# Side-chain swaps in a nanobody designed against MutT

The target was the DNA mismatch repair protein MutT from Rhizobiaceae.

Target sequence: MSSISPALITNGIAENTIFRLDRLDLTVSPDPHPLLLSHAAEISDNWAAEVAANPSLYDGQMVLHSRITLSAGAVHAVGHVVPFSTLLYWRKAKPAGGAAHLFSIPVLLSADNAVIAIKMGAHTANPGKVYCAAGSLDPEDVIDGRCDADLNMAREVLEETGLSLADAVSVGDFHALHADDYVTLFRVYRFAEDAETLVGRIGAHAADEADPEIAGVVAIRDADPARHGYAHFMPPMLAWLFEGGQTS

Starting nanobody, numbered sequentially along the chain: EVQLVESGGGLVQPGRSLTLSCAASGFTVSRYLVGWYRQAPGKQRELVAAIEGGRTNYADSVKGRFTISRDNAKNSIYLQMNSLRPEDTALYYCAKFVRDGIGGGWYPTFDYWGQGTQVTVSS

The predicted pose of the binder on its target:
């Protein structure tokens, strides 16, 4: 290909505007990500610099997208399994037509209408940051050339909180938003327990698993974007949830 | 409380083998990314090997010579080091990795580094 196409095609959908999905098509190509072909030397040089600054870094595998197309009611994505160093380079350099990053967020909603989130500890790259338990899509989420976002969310929630998404009393539709070539998928999982009970369960899990990266568990009850140090997708999602009447 | 206790180091001749062990407490080894780092005198710590689920990763300098494994019943991590070379001389540490959010990374937790176990390879 002699021309550079953008990795994220928004079709006029504005940043941080939430829309419901009727269709979610997450494919994973066996081919190398185009960035790995076109920017191999730059990725390698950046990784060497990152490791020199932080020799403890691990170049794990994750899914990074070469194309994400948003349309009314639909998200279509083409992902690739890449080393983490690819994401680090892309995030820093933002090369033209480079990549997009899609991830999925399980919104854990208590019976008394609180969003249950985790707060990152002091020894992490994002100390004090508050977000729903989640992680990047990775090779374990790829089944027959497709990413399973529900599987990813279930695994991340179980690992980080000890909760099973199978125990939710209701599961909402998928929704999406985008900003800065990131696409956030999310759906609401309502639990039978109140916030106090869920916070207690997650706290006990963290103590048992000795996960020092979680500084605490937060019950969020309003859309105030200044309430906590939120990850970028959290404020629009909370506004949608609390100010848009989505808790009923 | 998380604790990682390394053992099995020693003085060995080039070409010989050692098995390092890491006894873990305070977390379940099978549920996390875990691995080994080493630090030679005057150098930075570097990743040697890591294991998560059925996937392993090795530094290029040890690939084919070192094998990481774990024993879930003993909650322990092992590093089988074959064909040892003088440049493998280092203090070896095991580590539990944590995720640093979406798009972050995997980092060893510095608060839980053990004392390490010394491997010295010399003729």
């Amino acid at each position: 290909m002699s021309s550079i196409s953008p990795a994220l095609i928004t079709n006029g959908i504005a940043e941080n505007t939430i829309f419901r999905l009727d269709r979610l098509d997450l494919t994973v190509s066996p081919d190398p990500h185009p960035l790995l072909l076109s920017h191999a030397a730059e990725i390698s040089d950046n990784w060497a610099a990152e490791v020199a600054a932080n020799p403890s870094l691990y170049d794990g595998q994750m899914v990074l997208h070469s194309r994400i197309t948003l349309s009314a009611g639909a998200v279509h994505a083409v992902g690739h399994v890449v080393p983490f160093s690819t994401l680090l380079y892309w995030r820093k350099a933002k090369p033209a037509g480079g990549a997009a990053h899609l991830f999925s967020i399980p919104v854990l909603l208590s019976a008394d209408n609180a969003v249950i989130a985790i707060k990152m500890g002091a020894h992490t790259a994002n100390p004090g940051k508050v977000y729903c338990a989640a992680g990047s899509l990775d090779p374990e989420d790829v089944i027959d050339g497709r990413c399973d976002a529900d599987l990813n969310m279930a695994r991340e929630v179980l690992e980080e909180t000890g909760l099973s998404l199978a125990d939710a009393v209701s599961v909402g539709d998928f929704h999406a938003l985008h900003a800065d070539d990131y696409v956030t998928l999310f759906r609401v999982y309502r639990f039978a327990e109140d916030a106090e009970t869920l916070v207690g369960r997650i706290g006990a899990h963290a103590a048992d698993e000795a996960d020092p990266e979680i500084a605490g568990v937060v019950a969020i009850r309003d859309a105030d974007p200044a309430r906590h140090g939120y990850a970028h997708f959290m404020p629009p999602m909370l506004a949608w949830l609390f100010e848009g009447g989505q808790t009923s | 409380e998380v604790q990682l206790v390394e053992s099995g180091g020693g003085l060995v001749q080039p070409g010989r083998s050692l098995t390092l062990s890491c006894a873990a407490s305070g977390f379940t080894v099978s549920r996390y990314l875990v691995g080994w780092y080493r630090q030679a005198p005057g150098k930075q710590r570097e990743l040697v090997a890591a294991i998560e689920g059925g996937r392993t990763n090795y530094a290029d300098s040890v690939k084919g010579r070192f094998t990481i494994s774990r024993d879930n019943a003993k909650n322990s991590i092992y590093l089988q080091m074959n064909s040892l070379r003088p440049e493998d001389t280092a203090l070896y540490y095991c580590a539990k990795f944590v995720r640093d959010g979406i798009g972050g990374g995997w980092y060893p937790t510095f608060d839980y580094w053990g004392q390490g176990t010394q491997v010295t390879v010399s003729s």

All structures and effects on binding were computed by a predictive model, not measured.

## Round 1: Gly26Arg + Ala50Thr + Val98Thr + Tyr112Thr

This combination came out behind the starting design, the initial parent, in the prediction. The binder's Ala50 (CDR2) had rested against target Tyr58, and its Val98 and Tyr112 (CDR3) against target Glu213 and Pro212, while Gly26 (CDR1) was peripheral. The variant could not be placed reliably, and no swap could be singled out.

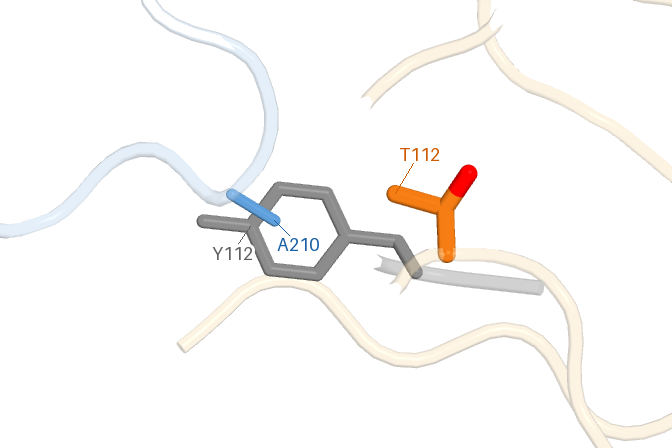
Tyr112Thr near target Ala210, with the old binder overlaid on the new pose, the old side chain gray, the new orange and the target blue. These views use one predicted model apiece and draw its polar contacts as dashes; the text goes by what most predictions agree on, which may be fewer bonds.

## Round 2: Ala50Ser

Ala50Ser was strongly disfavored by the calculation. The alanine methyl had lain against target Tyr58, and serine gave no dependable pose. A hydroxyl may have been poorly suited to that nonpolar contact.

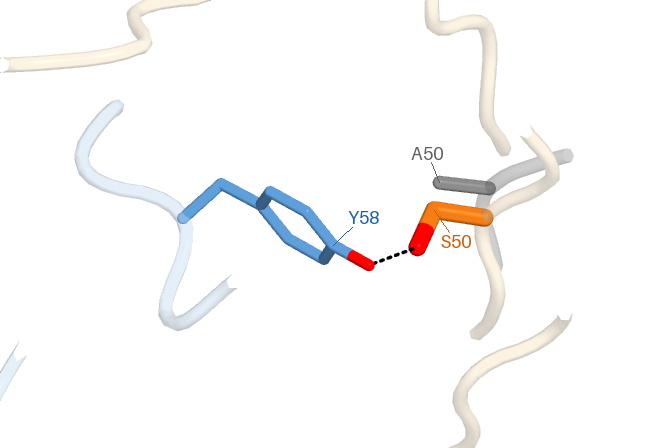
Ala50Ser beside target Tyr58.

## Round 3: Arg99Asp

The Arg99Asp variant was expected to be a weaker binder. This CDR3 arginine had formed a salt bridge with target Glu156, despite lying near target Arg155. The new pose was uncertain, but charge reversal plausibly turned that salt bridge into a repulsion.

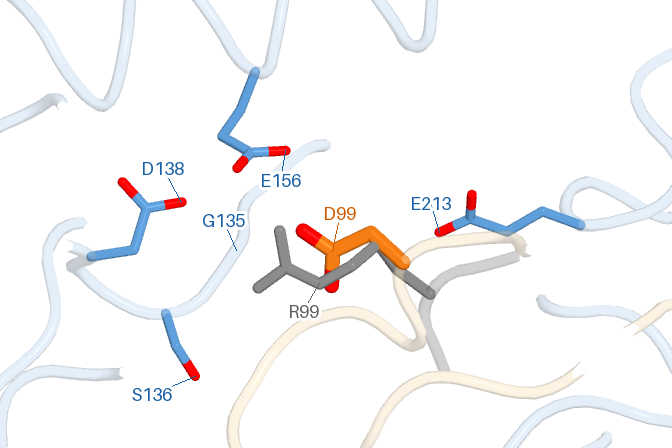
Arg99Asp with target Asp138, Glu156 and Glu213.

## Round 4: Leu33Trp

Leu33Trp was far inferior by the score. The CDR1 leucine had also leaned on target Tyr58. The larger indole may have crowded this site, although no trustworthy pose emerged to confirm it.

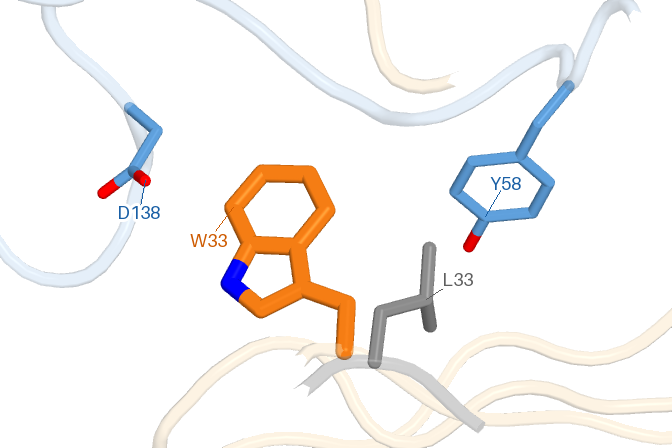
Leu33Trp with target Tyr58 and Asp138.

## Round 5: Tyr32Gly + Ile102Leu

The calculation disfavored this pair. Binder Tyr32 (CDR1) had only grazed an acidic patch, whereas Ile102 (CDR3) had nestled among target Phe103, Ala134, Gly135 and Phe233. With the variant's placement unresolved, a looser CDR1 could not be distinguished from a poorer hydrophobic fit.

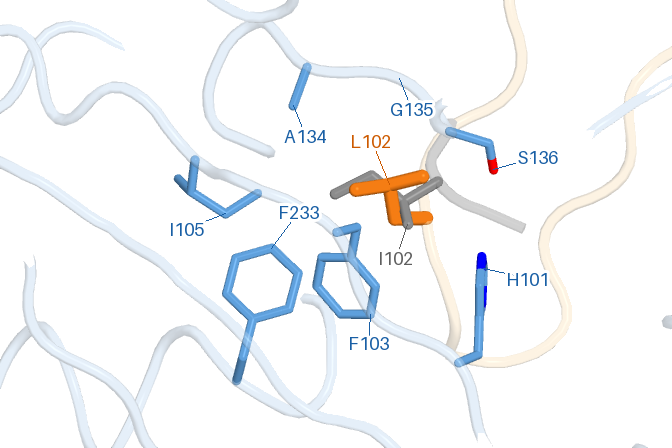
Ile102Leu among target Phe103, Ala134, Gly135 and Phe233.

## Round 6: Gly53Arg + Trp106Tyr

These swaps came out ahead in the prediction, and the variant became the parent. In a shifted pose, binder Arg53 (CDR2) formed salt bridges with target Glu140 and Glu159, though it also lay against target Arg155. Glycine had made no lasting contact. Binder Trp106 (CDR3) had engaged target Tyr58, Gly60 and Phe84, but tyrosine merely brushed Phe84. The new charge pairing may have outweighed the lost packing, but neither swap was tested alone.

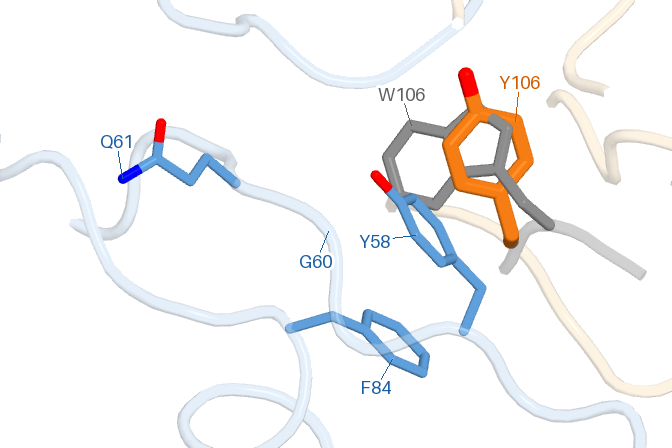
Trp106Tyr with target Tyr58, Gly60 and Phe84.

## Round 7: Gly26Ala + Thr28Gln + Arg31Gln + Asn57Asp

By the score, this set was inferior to the new parent. In the binder's CDR1, position 26 lost a backbone hydrogen bond to target Ala210, position 28 its light contact with target Glu209, and position 31 its salt bridge to that glutamate. A new hydrogen bond from binder Asp57 (CDR2) to target Tyr58 apparently did not compensate.

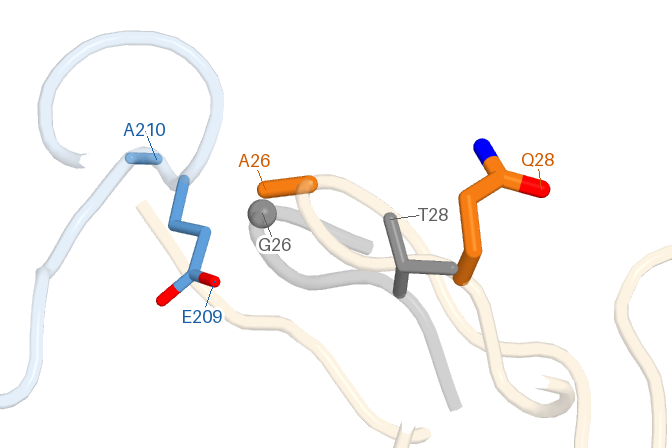
Gly26Ala and Thr28Gln near target Glu209 and Ala210.

## Round 8: Tyr32Gly + Gly103Leu + Gly104Ala + Tyr106Phe

A weaker binder was predicted for this combination. Removing the ring of binder Tyr32 ended its packing against target Glu209 and Glu213. The swapped CDR3 residues gained backbone hydrogen bonds to target Arg91, and binder Leu103 met target Phe103 and Gly135. The cost may have lain in CDR1, where Gly26 also lost its bond to target Ala210.

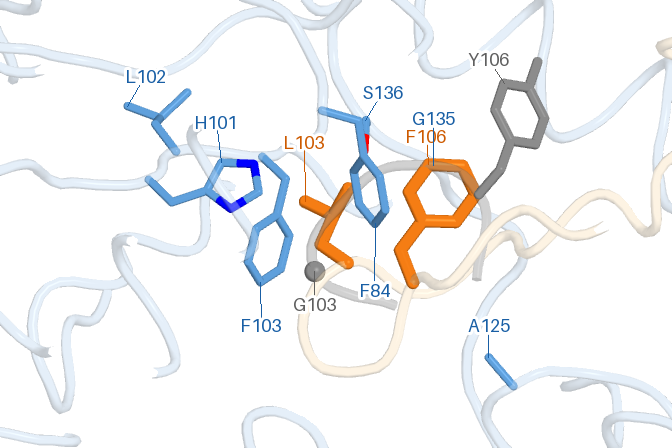
Gly103Leu and Tyr106Phe with target Phe84, Phe103 and Gly135.

## Round 9: Val98Asn

Val98Asn scored about level with the parent and was not retained. Valine had touched target Thr124 and Glu213. Asparagine kept the latter contact and hydrogen-bonded to target Asp211, apparently an even trade of packing for polar bonding.

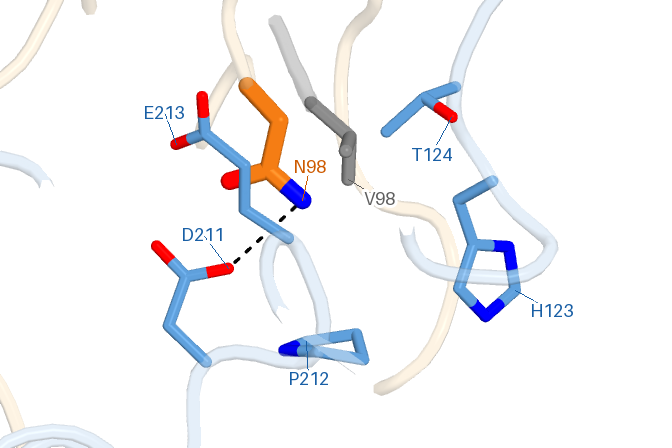
Val98Asn with target Thr124, Asp211 and Glu213.

## Round 10: Pro108Asn

Pro108Asn left the prediction essentially unchanged, so the parent stood. The CDR3 proline had skimmed target Leu57, while asparagine settled against target Ala125 without evident benefit.

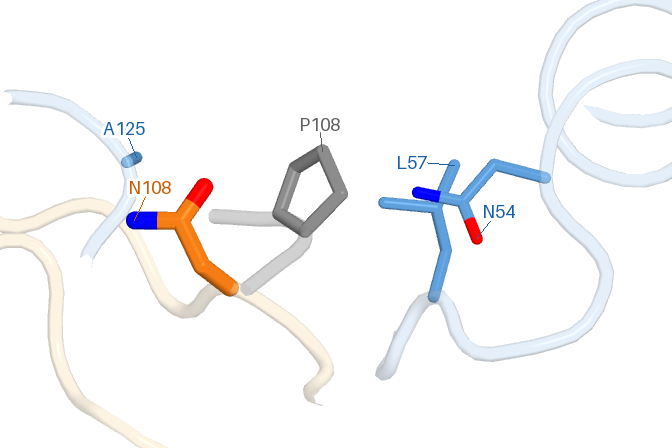
Pro108Asn near target Leu57 and Ala125.

## Round 11: Val98Asn + Ile102Pro + Gly104Pro + Thr109Phe

This CDR3 set was favored by the calculation and carried forward. Binder positions 102, 104 and 109 had made only glancing contacts in the parent. Pro102 now sat among target Phe103, Ile105, Tyr131, Ala134, Gly135 and Phe233. Binder Pro104 met target Phe103, Tyr182 and His232, and its backbone bonded to target Arg91.

Binder Phe109 covered target Ser56, Leu57, Thr124 and Ala125, while Asn98 stayed against Thr124. The prolines may have stiffened the loop while offering nonpolar rings to an aromatic pocket, but the gain belonged to the set as a whole.

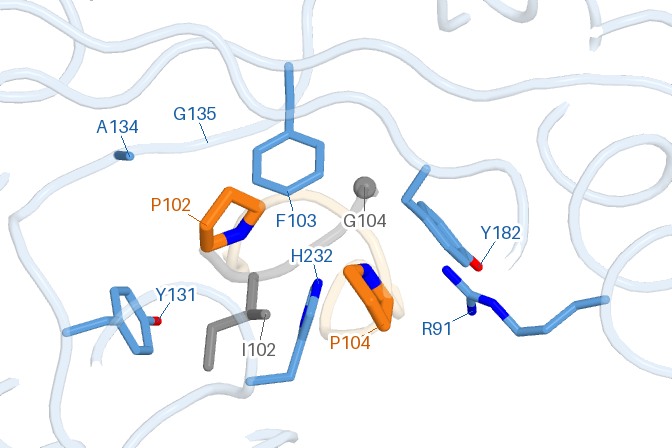
Ile102Pro and Gly104Pro with target Arg91, Phe103, Tyr131 and Tyr182.

## Round 12: Gly101Lys + Tyr107Ser + Pro108Ile + Phe109Asn

The prediction put this variant far behind the parent. In CDR3, Ser107 lacked the tyrosine's packing against target Leu57 and Phe84, and Ile108 lost the proline's backbone bond to target Tyr58. Binder Asn109 exchanged broad packing for a hydrogen bond to target Asn54, and Lys101, like the glycine before it, made little contact. Lost ring packing probably contributed.

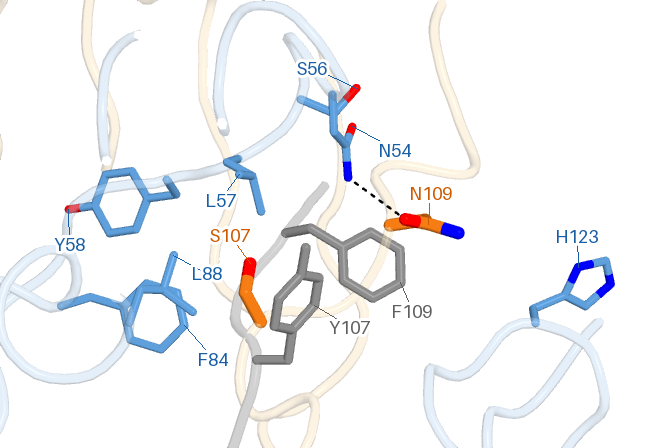
Tyr107Ser and Phe109Asn with target Asn54, Leu57 and Phe84.

## Round 13: Gly103Leu

Gly103Leu alone was expected to give a much weaker binder. Leucine reached target Asn126, Lys129 and Ala231, but the glycine's backbone bond to target Arg91 disappeared, and binder Pro102 withdrew from target Ile105 and Gly135. Leucine had allowed the Arg91 bond in round 8, so the flanking prolines may have left the loop less able to accommodate it.

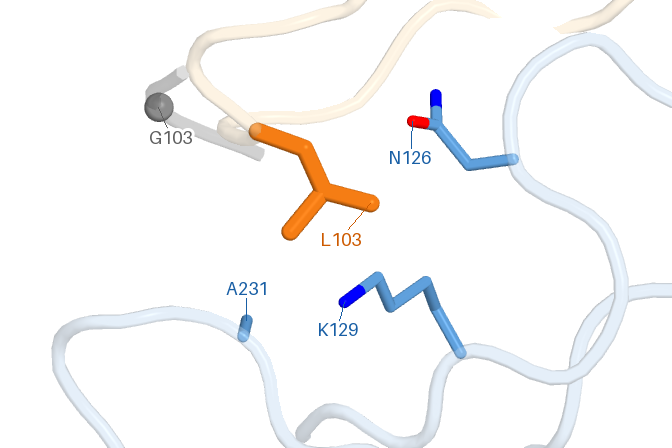
Gly103Leu near target Asn126, Lys129 and Ala231, with the old binder overlaid on the new pose.

## Round 14: Asp111Asn

Asp111Asn was superior by the score and joined the parent. The CDR3 aspartate had sat close to the similarly charged target Glu213. The neutral amide hydrogen-bonded to the backbone of target His123 and presumably relieved the repulsion with little change in size.

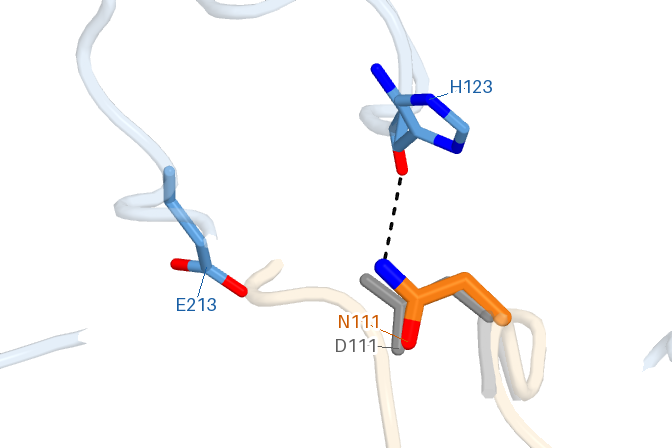
Asp111Asn with target His123 and Glu213.

## Round 15: Gly54Arg + Asn57Asp

The calculation was roughly indifferent to this CDR2 pair, which was not kept. Binder position 54, previously out of steady contact, scarcely reached target Glu140 as arginine. Binder Asp57 hydrogen-bonded to target Tyr58 just as asparagine had.

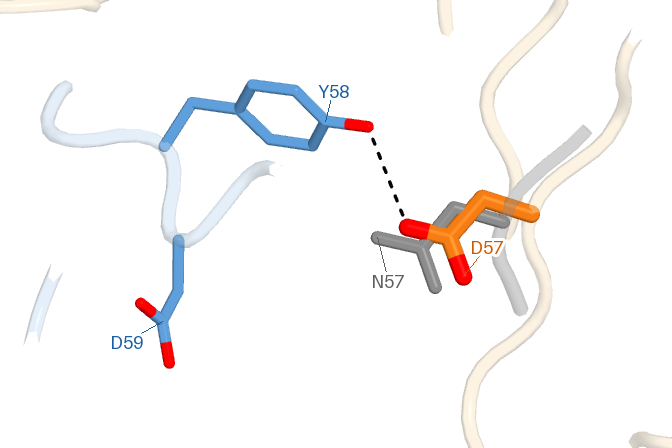
Asn57Asp beside target Tyr58 and Asp59.

## Round 16: Phe97Gly + Tyr107Ile

This pair came out far ahead in the prediction and was adopted. In CDR3, position 97 gave up its packing against target Tyr58, and position 107 moved from target Leu57 and Phe84 to Ala125. Those changes alone did not explain the gain.

Elsewhere, the binder's framework residues Tyr37 and Gln44 gained hydrogen bonds to the backbones of target Pro55 and Ala52, respectively, although other polar contacts were lost. Reduced bulk may have let the framework seat better against this stretch of the target.

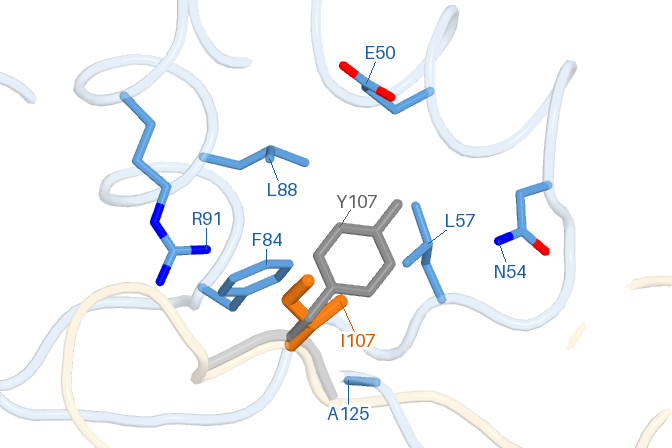
Tyr107Ile with target Leu57, Phe84 and Ala125.

## Round 17: Asn57Pro

Asn57Pro was disfavored by the calculation and discarded. Asparagine had rested against target Tyr58, which proline hardly reached. Binder Glu52 engaged that tyrosine instead, but the framework bonds to target Pro55 and Ala52 were lost. Proline's constrained backbone may have altered the binder's seating.

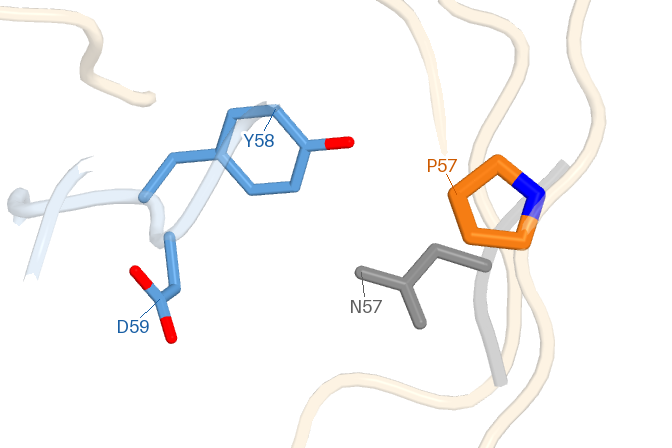
Asn57Pro beside target Tyr58 and Asp59.

## The resulting design and what the predictions favored

The round 16 design was the best, with a confidently modelled interface, and was expected to be a much stronger binder than the start. It carried Gly53Arg + Phe97Gly + Val98Asn + Ile102Pro + Gly104Pro + Trp106Tyr + Tyr107Ile + Thr109Phe + Asp111Asn.

Final sequence: EVQLVESGGGLVQPGRSLTLSCAASGFTVSRYLVGWYRQAPGKQRELVAAIERGRTNYADSVKGRFTISRDNAKNSIYLQMNSLRPEDTALYYCAKGNRDGPGPGYIPFFNYWGQGTQVTVSS

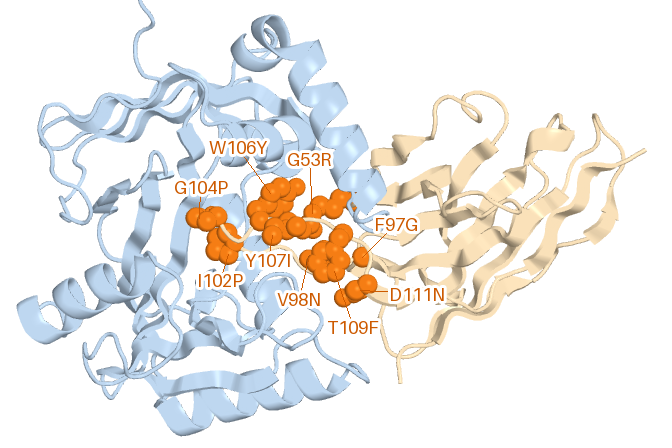
The whole final complex, with the target pale blue, the binder pale orange and side chains that differ from the start as orange spheres.

The predictions favored a compact Pro102-Gly103-Pro104 segment in the binder, filling the pocket around target Phe103 and presenting backbone to target Arg91. They also favored nonpolar cover for target Ser56 through Tyr58, supplied by binder Leu33, Leu47, Ala50, Pro108, Phe109 and Phe110, with Asn57 alongside and the smaller Gly97 and Ile107 as a pair.

The target's acidic surface suited positive or neutral partners. Binder Arg31 paired with target Glu209, binder Arg53 and Arg99 with target Glu159, and binder Asn111 with target Glu213. The predictions argued against acidic side chains at binder positions 99 and 111, tryptophan at 33, a hydroxyl at 50, proline at 57 and leucine at 103.